A histidine on a β-strand of the target lay at the heart of this site, with a methionine-bearing loop on one side and a patch of valine, phenylalanine and lysine side chains on the other. The target was a cupin type-2 domain-containing protein from Haloferax sulfurifontis, and the binder was a nanobody. All structures and outcomes here came from computational prediction and evaluation of the interface, not from measurement.

Target sequence: MVEHAALADLPPVMHASVFETDRPKTVRLRLEAGDEVPAHSHPGFDIVFHVVDGRMELTLDGETHEVAAGELMRFGGDRDISPRAPVDCSAVLVFAPTADD

Starting nanobody: QVQLQESGGGLVQAGGSLRLSCAASGRTYSIYAIGWFRQAPGKEREFVAAIEWSSGSTKYVDSVKGRFTISRDNSKNTVYLEMNSLKPEDTAVYYCGAIVVFPLDPSDEEKYDYWGQGTQVTVSS

Here is the predicted structure of the unmutated complex.
Amino acid sequence: MVEHAALADLPPVMHASVFETDRPKTVRLRLEAGDEVPAHSHPGFDIVFHVVDGRMELTLDGETHEVAAGELMRFGGDRDISPRAPVDCSAVLVFAPTADD
Amino acid sequence: QVQLQESGGGLVQAGGSLRLSCAASGRTYSIYAIGWFRQAPGKEREFVAAIEWSSGSTKYVDSVKGRFTISRDNSKNTVYLEMNSLKPEDTAVYYCGAIVVFPLDPSDEEKYDYWGQGTQVTVSS
């Protein structure tokens, strides 16, 4: 099955599922200026984090990275992860299961 | 911050019905999902049902399928668990929880960021 989605059609909530499939799970994260997602982790996954509008400050295990529109980061989900929005921003996140190796 | 308050628990005879409510307040736009869990005395807390905030997609544990229905009223920021055909085995403290970070499995208790205090459901034989 092939799924097709437009980010503009997603509801105005913080986390919106982009596709019905969860393999891979794809989420649009939308933050308003001043928003912060509490620190959390996704063990068993690698995460591709693609900022599409604005910019985000992504804190990984207490170390902060600025990610601007058009930029991507990839990191392991076993870290403490906390995105923060200095401005209104959005990103697309893809959760790839780590191999059993 | 998200705050959750359960209500609607009580004592009911086997075969009876109850409706539990989970009222959310605070930064409710950040909620990804609301789930219900239950804990019987001496047992681990177990998953019952969950609903995804934006899509309305639901998940149930097999033992309650066809008897329990989870739903959401967007205008009231409240999730309901309608429990029908209750059995003594359903006796437990029922907790609602909220996920504000995206989980891959809403049945995983460890993914829940906020919890209510619980409401007792007792089903007499």

Residues are numbered sequentially along each chain, without an antibody numbering scheme. In the starting model, CDR1 lay against the target's Met14 and Asp35, CDR2 reached its Ser17, and CDR3 ran past that central histidine, His15, onto the hydrophobic patch. Each variant was made by mutating the best nanobody so far, called the reference, and was compared with it.

The binder bearing Tyr29Leu and Leu104Tyr was predicted to engage the target less tightly than the reference. In CDR1, Tyr29 had packed against the target's Met14 and Asp35 and hydrogen-bonded to the latter, which a leucine side chain cannot do. In CDR3, Leu104 had rested on the target's Lys25 and Phe45. The variant gave no reliable pose, and either mutation could have been responsible.

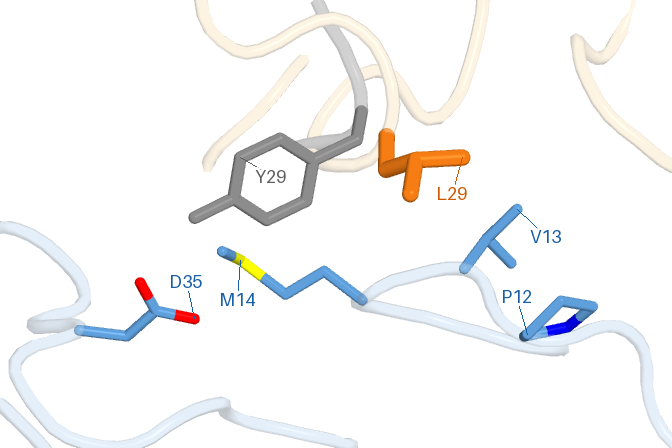
Tyr29Leu beside the target's Met14 and Asp35, with the old side chain in gray, the new one in orange and target residues in blue. The close-ups each come from a single predicted structure, whose polar contacts are dashed; the text follows the consensus of the predictions, so the two can differ.

Ser54His with Phe102Met weakened predicted affinity. Ser54 in CDR2 had only grazed the target's Pro11, Val13 and His15, whereas Phe102 in CDR3 had packed against its His15, Lys25, Val27 and Phe95 and made a backbone hydrogen bond to its His42. With no dependable placement of the variant, the two effects could not be separated.

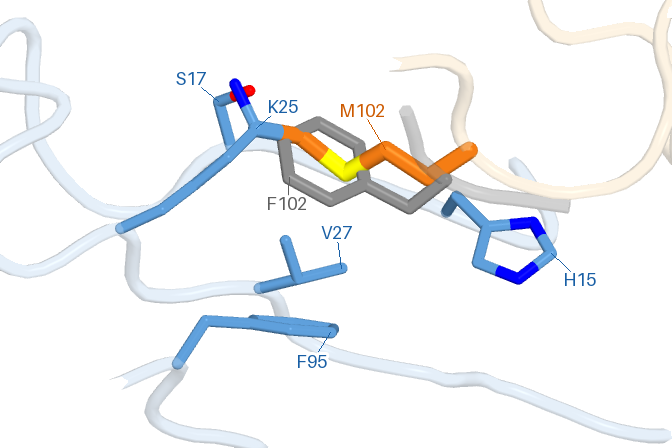
Phe102Met among the target's His15, Lys25, Val27 and Phe95.

The Ser54Tyr variant engaged the target less strongly than the reference in the prediction. The serine's light contacts gave way to an uncertain pose. Since this mutation came alone, it suggested that a residue making little contact may still lack room for an aromatic ring.

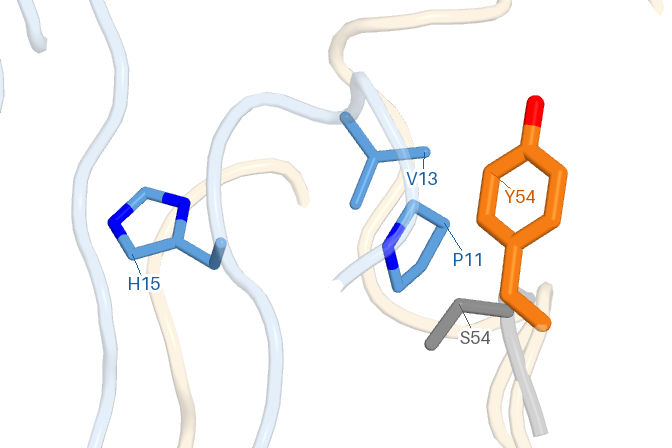
Ser54Tyr near the target's Pro11, Val13 and His15.

The binder with Tyr32Ile and Leu104Arg was computed to underperform the reference. Tyr32 in CDR1 had brushed the target's His15, Ser17 and Lys25. The complex could not be modelled convincingly; an arginine at 104 would have brought positive charge close to the target's Lys25, though that was only one possible cause.

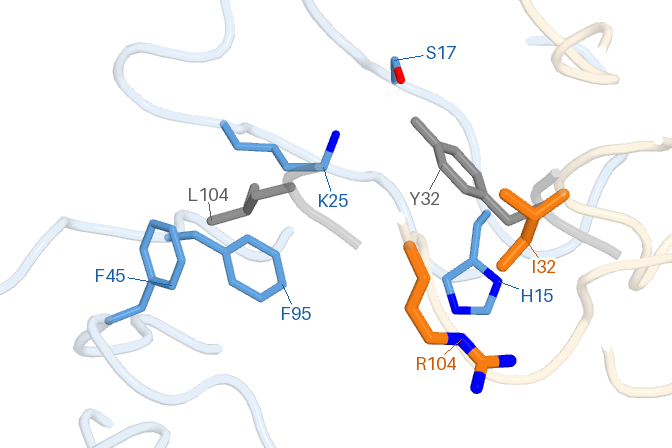
Tyr32Ile and Leu104Arg with the target's His15, Ser17, Lys25 and Phe45.

Tyr29Ile together with Glu52His yielded a looser predicted binder. The pair removed the hydroxyl that bonded to the target's Asp35 and the CDR2 carboxylate that bonded to its Ser17. Losing both polar anchors may have been too much, but no trustworthy pose emerged to show it.

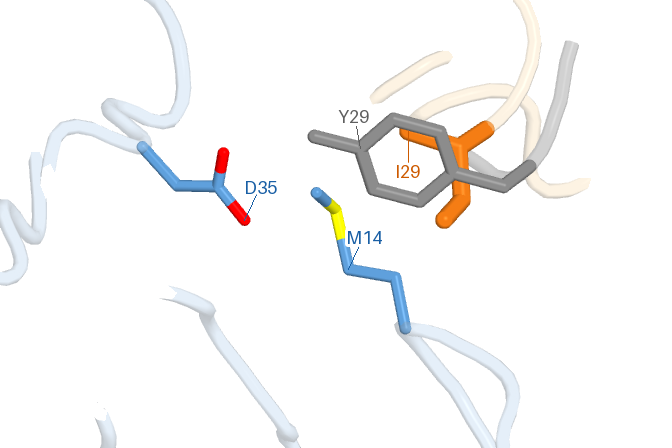
Tyr29Ile next to the target's Met14 and Asp35.

Introducing Arg27Tyr and Leu104Lys lowered predicted binding. Arg27 in CDR1 had formed a salt bridge with the target's Asp35, which tyrosine cannot reproduce, and the new lysine replaced a leucine that had packed on the target's own Lys25. Both were plausible liabilities, and the binding mode was left unresolved.

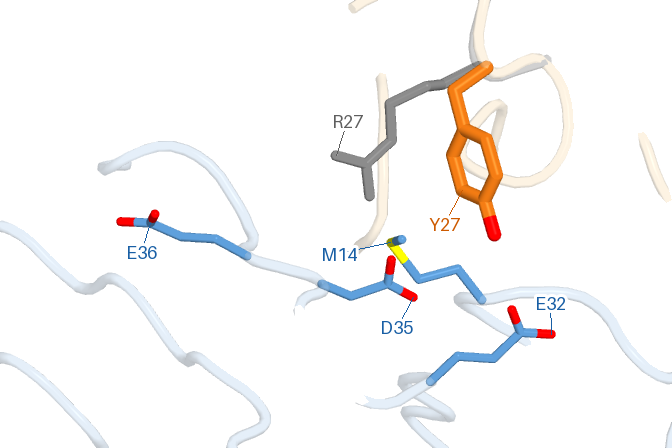
Arg27Tyr near the target's Met14, Glu32 and Asp35, with the variant laid onto the reference pose.

The binder bearing Tyr32Trp and Val101Ser was expected to hold the target about as tightly as the reference. The tryptophan packed on the target's His15 and Lys25, which tyrosine had only skimmed, and the serine in CDR3 kept the valine's contact with the target's His40. The extra packing brought no net gain, and the reference stayed.

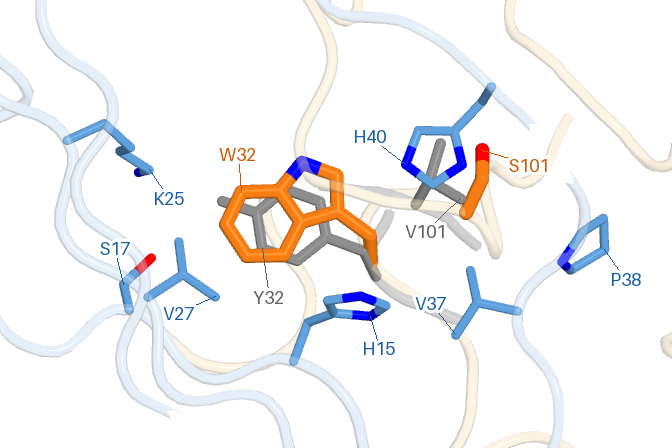
Tyr32Trp and Val101Ser with the target's His15, Lys25 and His40.

Val100Asn left predicted affinity essentially as it was. This CDR3 residue hydrogen-bonded to the target's His15 through the backbone both before and after, which probably explained its tolerance. Elsewhere, the binder's Tyr29 traded its bond to the target's Asp35 for one to the backbone of Arg30, and gained packing on the target's Pro12 and Val13. The mutation was not kept.

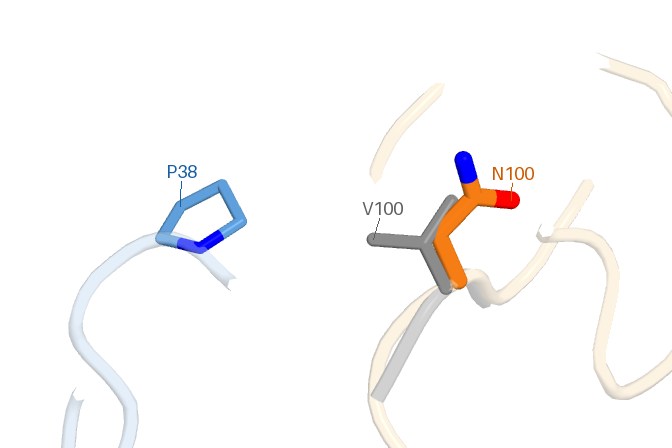
Val100Asn beside the target's Pro38.

The Val101Phe variant was modelled as binding less strongly than the reference. Valine had sat against the target's His40, and with phenylalanine the nanobody found no well-defined position. Given that serine had been accommodated here, the ring was probably too large.

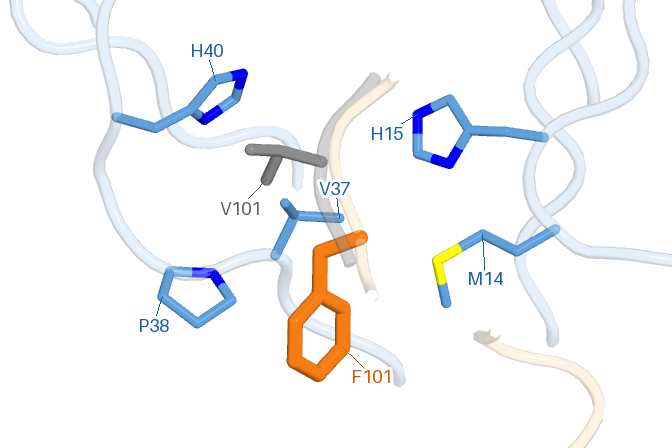
Val101Phe among the target's His15, Val37, Pro38 and His40.

The binder with Phe102Glu and Leu104Ile roughly matched the reference in predicted binding. Glu102 retained only the packing on the target's His15, and Ile104 lay off the target's Lys25 and Phe45, just reaching its His42. New contacts may have compensated: the binder's Tyr32 hydrogen-bonded to the target's Lys25, and its Pro103 packed on the target's Phe95. The pair was set aside, but it showed that the ring at 102 was not indispensable.

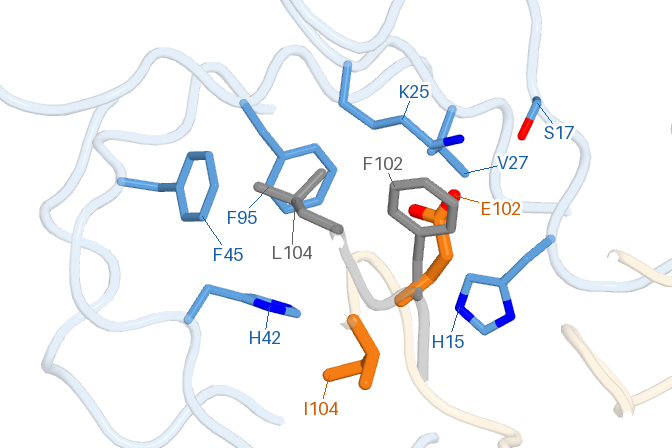
Phe102Glu and Leu104Ile with the target's His15, Lys25, His42, Phe45 and Phe95.

Ser54Ile gave a looser binder by prediction. No credible pose replaced the one in which serine had skirted the target's Pro11, Val13 and His15. A branched aliphatic group thus fared like the aromatic ones, pointing to limited space or a need for the serine hydroxyl.

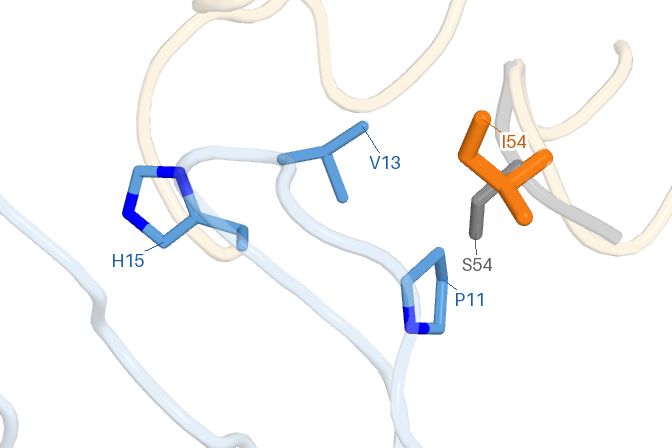
Ser54Ile near the target's Pro11, Val13 and His15.

Introducing Tyr32Ala and Leu104Ile raised predicted binding, and this variant became the reference. Ala32 packed on the target's His15, which the tyrosine had scarcely met. Ile104 kept the leucine's contacts with the target's Lys25 and Phe45 and added Phe95, which the binder's Phe102 gave up. A smaller residue at 32 may have let the nanobody settle closer while isoleucine fitted the aromatic patch, but neither mutation was tested alone.

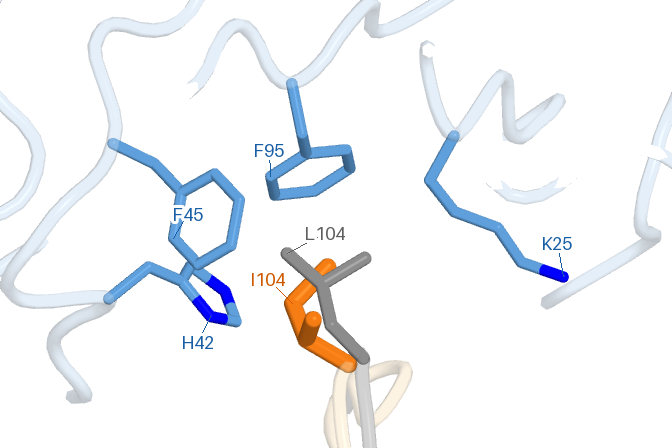
Leu104Ile against the target's Lys25, Phe45 and Phe95.

The binder bearing Ser54Asn and Ile104Thr was predicted to bind less tightly than this new reference. Ser54 by now packed on the target's Ala16 and hydrogen-bonded to the backbone of its Ser17. Asparagine may have been too large for that spot, and threonine too small and polar for the phenylalanines under Ile104. The pose was too uncertain to decide.

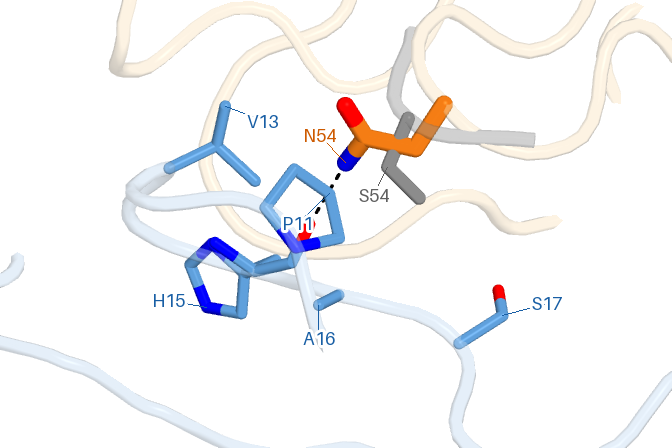
Ser54Asn beside the target's His15, Ala16 and Ser17.

Arg27His made little difference to predicted affinity and was not adopted. The salt bridge to the target's Asp35 disappeared, leaving only a glancing contact with its Met14. That ion pair evidently contributed little, as is common where water competes for the charges.

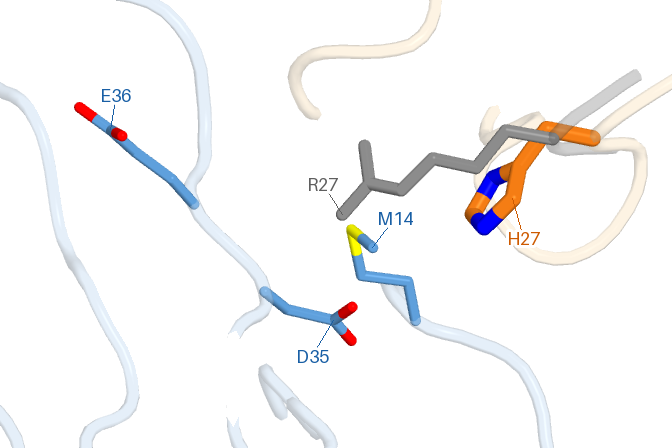
Arg27His near the target's Met14 and Asp35.

The Phe102Thr variant was computed to engage the target more strongly than the reference, and replaced it. Threonine gave up the ring's packing on the target's His15, Lys25 and Val27 and packed on its Phe95 instead. Meanwhile, the binder's Val101 gained the target's Pro38, and its Ile104 gained the target's His42. The compact side chain apparently let its CDR3 neighbours seat better.

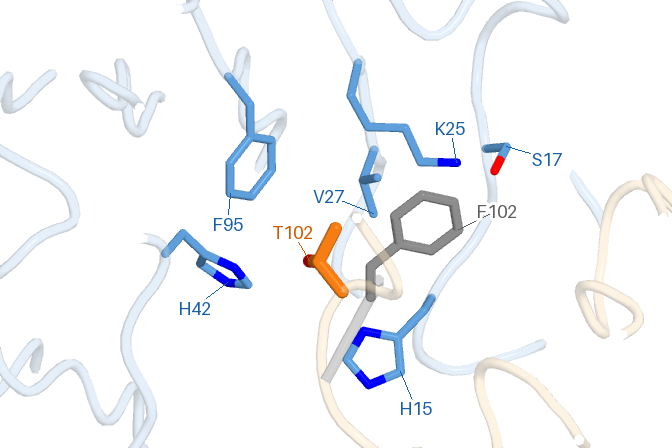
Phe102Thr among the target's His15, Lys25, Val27 and Phe95.

The binder with Pro103Thr and Asp113Asn was predicted to outbind the reference, and both CDR3 mutations were carried forward. Thr103 lightly touched the target's Lys25 and His42, where proline had made no lasting contact, and Asn113 lost the aspartate's faint contact with the target's Pro38. The gains lay elsewhere: the binder's Thr102 hydrogen-bonded to the target's His15 and packed on its Val27, while the binder's Ser30 made a backbone hydrogen bond to His15. Removing the proline may have relaxed the loop, although the lost charge could also have mattered.

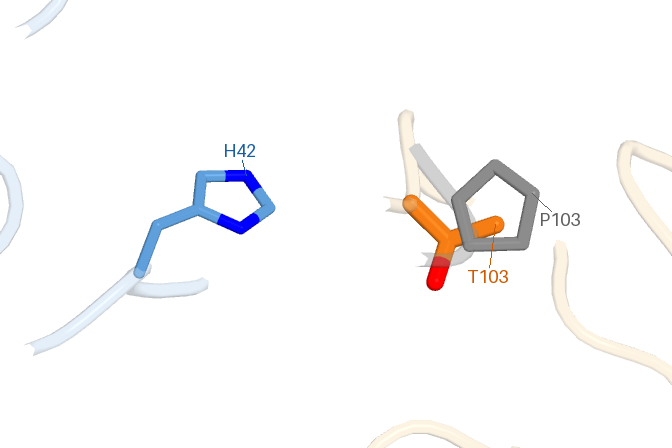
Pro103Thr beside the target's His42.

Pro106Ile yielded a binder equivalent to the reference in the prediction, and was not retained. Neither side chain at this CDR3 position made sustained contact with the target, so the added hydrophobic surface had nothing to pack against.

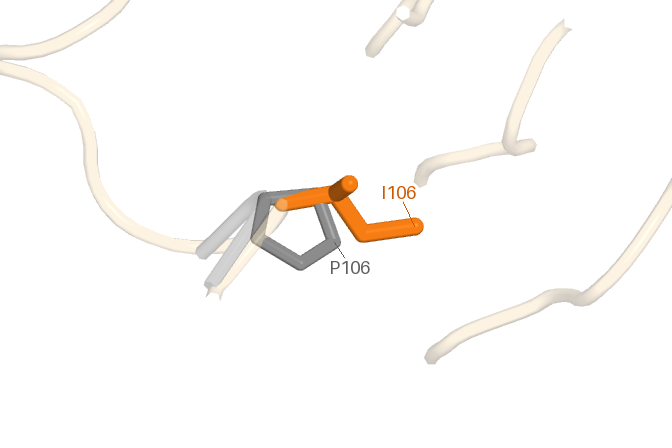
Pro106Ile, with no target residue close enough to be drawn.

Introducing Ile104Val lowered predicted binding sharply. Isoleucine had packed on the target's Lys25, His42, Phe45 and Phe95, whereas valine only grazed its Ser41 and His42. The binder's Thr102 and Thr103 picked up contacts, but its Ser30 and Glu52 lost their hydrogen bonds to the target's His15 and Ser17, and its Val101 left the target's Pro38. Removing one methylene seemed to unseat an anchor and shift the whole interface.

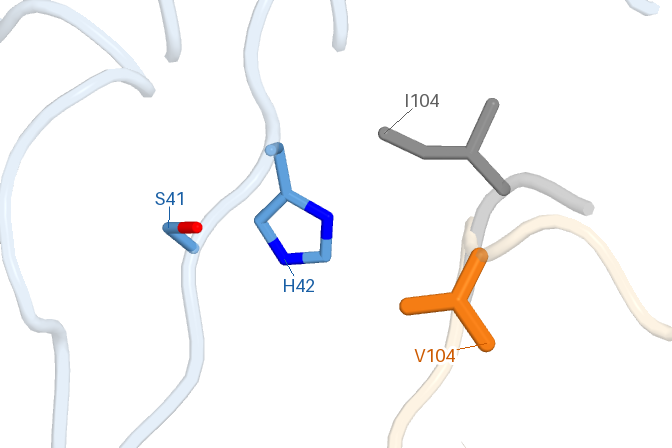
Ile104Val near the target's Ser41 and His42, with the old binder laid onto the new pose.

The binder bearing Tyr29Arg and Ala32Tyr was expected to engage the target less tightly than the reference. Arg29 kept the main-chain hydrogen bond to the target's Met14 and formed salt bridges with its Glu32 and Asp35, but lost the tyrosine's packing on Val13 and Met14 and its bonds to the target's Arg30. The restored Tyr32 still packed on the target's His15 and added a bond to its Lys25. In CDR3, Thr102 and Ile104 both lost contact with the target's His42. The new polar interactions apparently did not repay these losses, whichever mutation caused them.

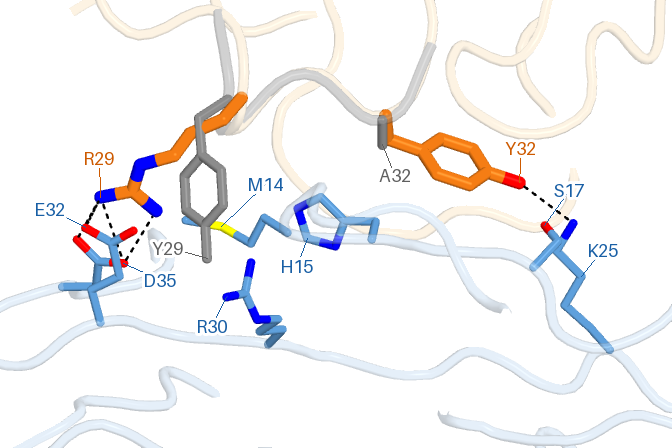
Tyr29Arg and Ala32Tyr with the target's Met14, His15, Lys25, Arg30, Glu32 and Asp35.

The best design overall therefore carried Tyr32Ala, Phe102Thr, Pro103Thr, Leu104Ile and Asp113Asn. It was predicted to bind far better than the starting nanobody, with a confidently modelled interface.

Final nanobody: QVQLQESGGGLVQAGGSLRLSCAASGRTYSIAAIGWFRQAPGKEREFVAAIEWSSGSTKYVDSVKGRFTISRDNSKNTVYLEMNSLKPEDTAVYYCGAIVVTTIDPSDEEKYNYWGQGTQVTVSS

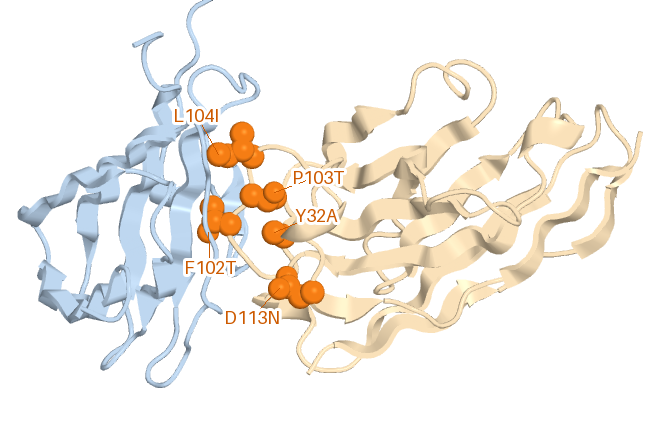
The final complex, with the target in pale blue, the binder in pale orange and the side chains that differ from the start as orange spheres.

Taken together, the predictions favored a close fit of modest side chains. The clearest anchor was isoleucine at binder position 104, against the target's Lys25, His42, Phe45 and Phe95. Threonine suited 102, bonding to the target's His15 and packing on its Val27 and Phe95, and valine suited 101, against its Val37, Pro38 and His40. The target's His15 was further held by backbone bonds from binder residues 30 and 100 and by packing from Ala32. On the flanks, the models favored keeping Tyr29 over the target's Val13 and Met14, Glu52 paired with its Ser17 and Lys25, and Ser54 against its Ala16 and Ser17. Alanine at 32, threonine at 103 and asparagine at 113 belonged to favorable pairs, without individual proof.

The predictions argued against enlarging Ser54, placing a ring at 101 or shortening 104 to valine. Charged, polar or aromatic residues at 104, and replacements for Tyr29, also fared poorly, though always alongside another mutation. The salt bridge from 27 and the side chains at 100 and 106 appeared to matter much less than snug packing on the target's phenylalanines and hydrogen bonding around its His15.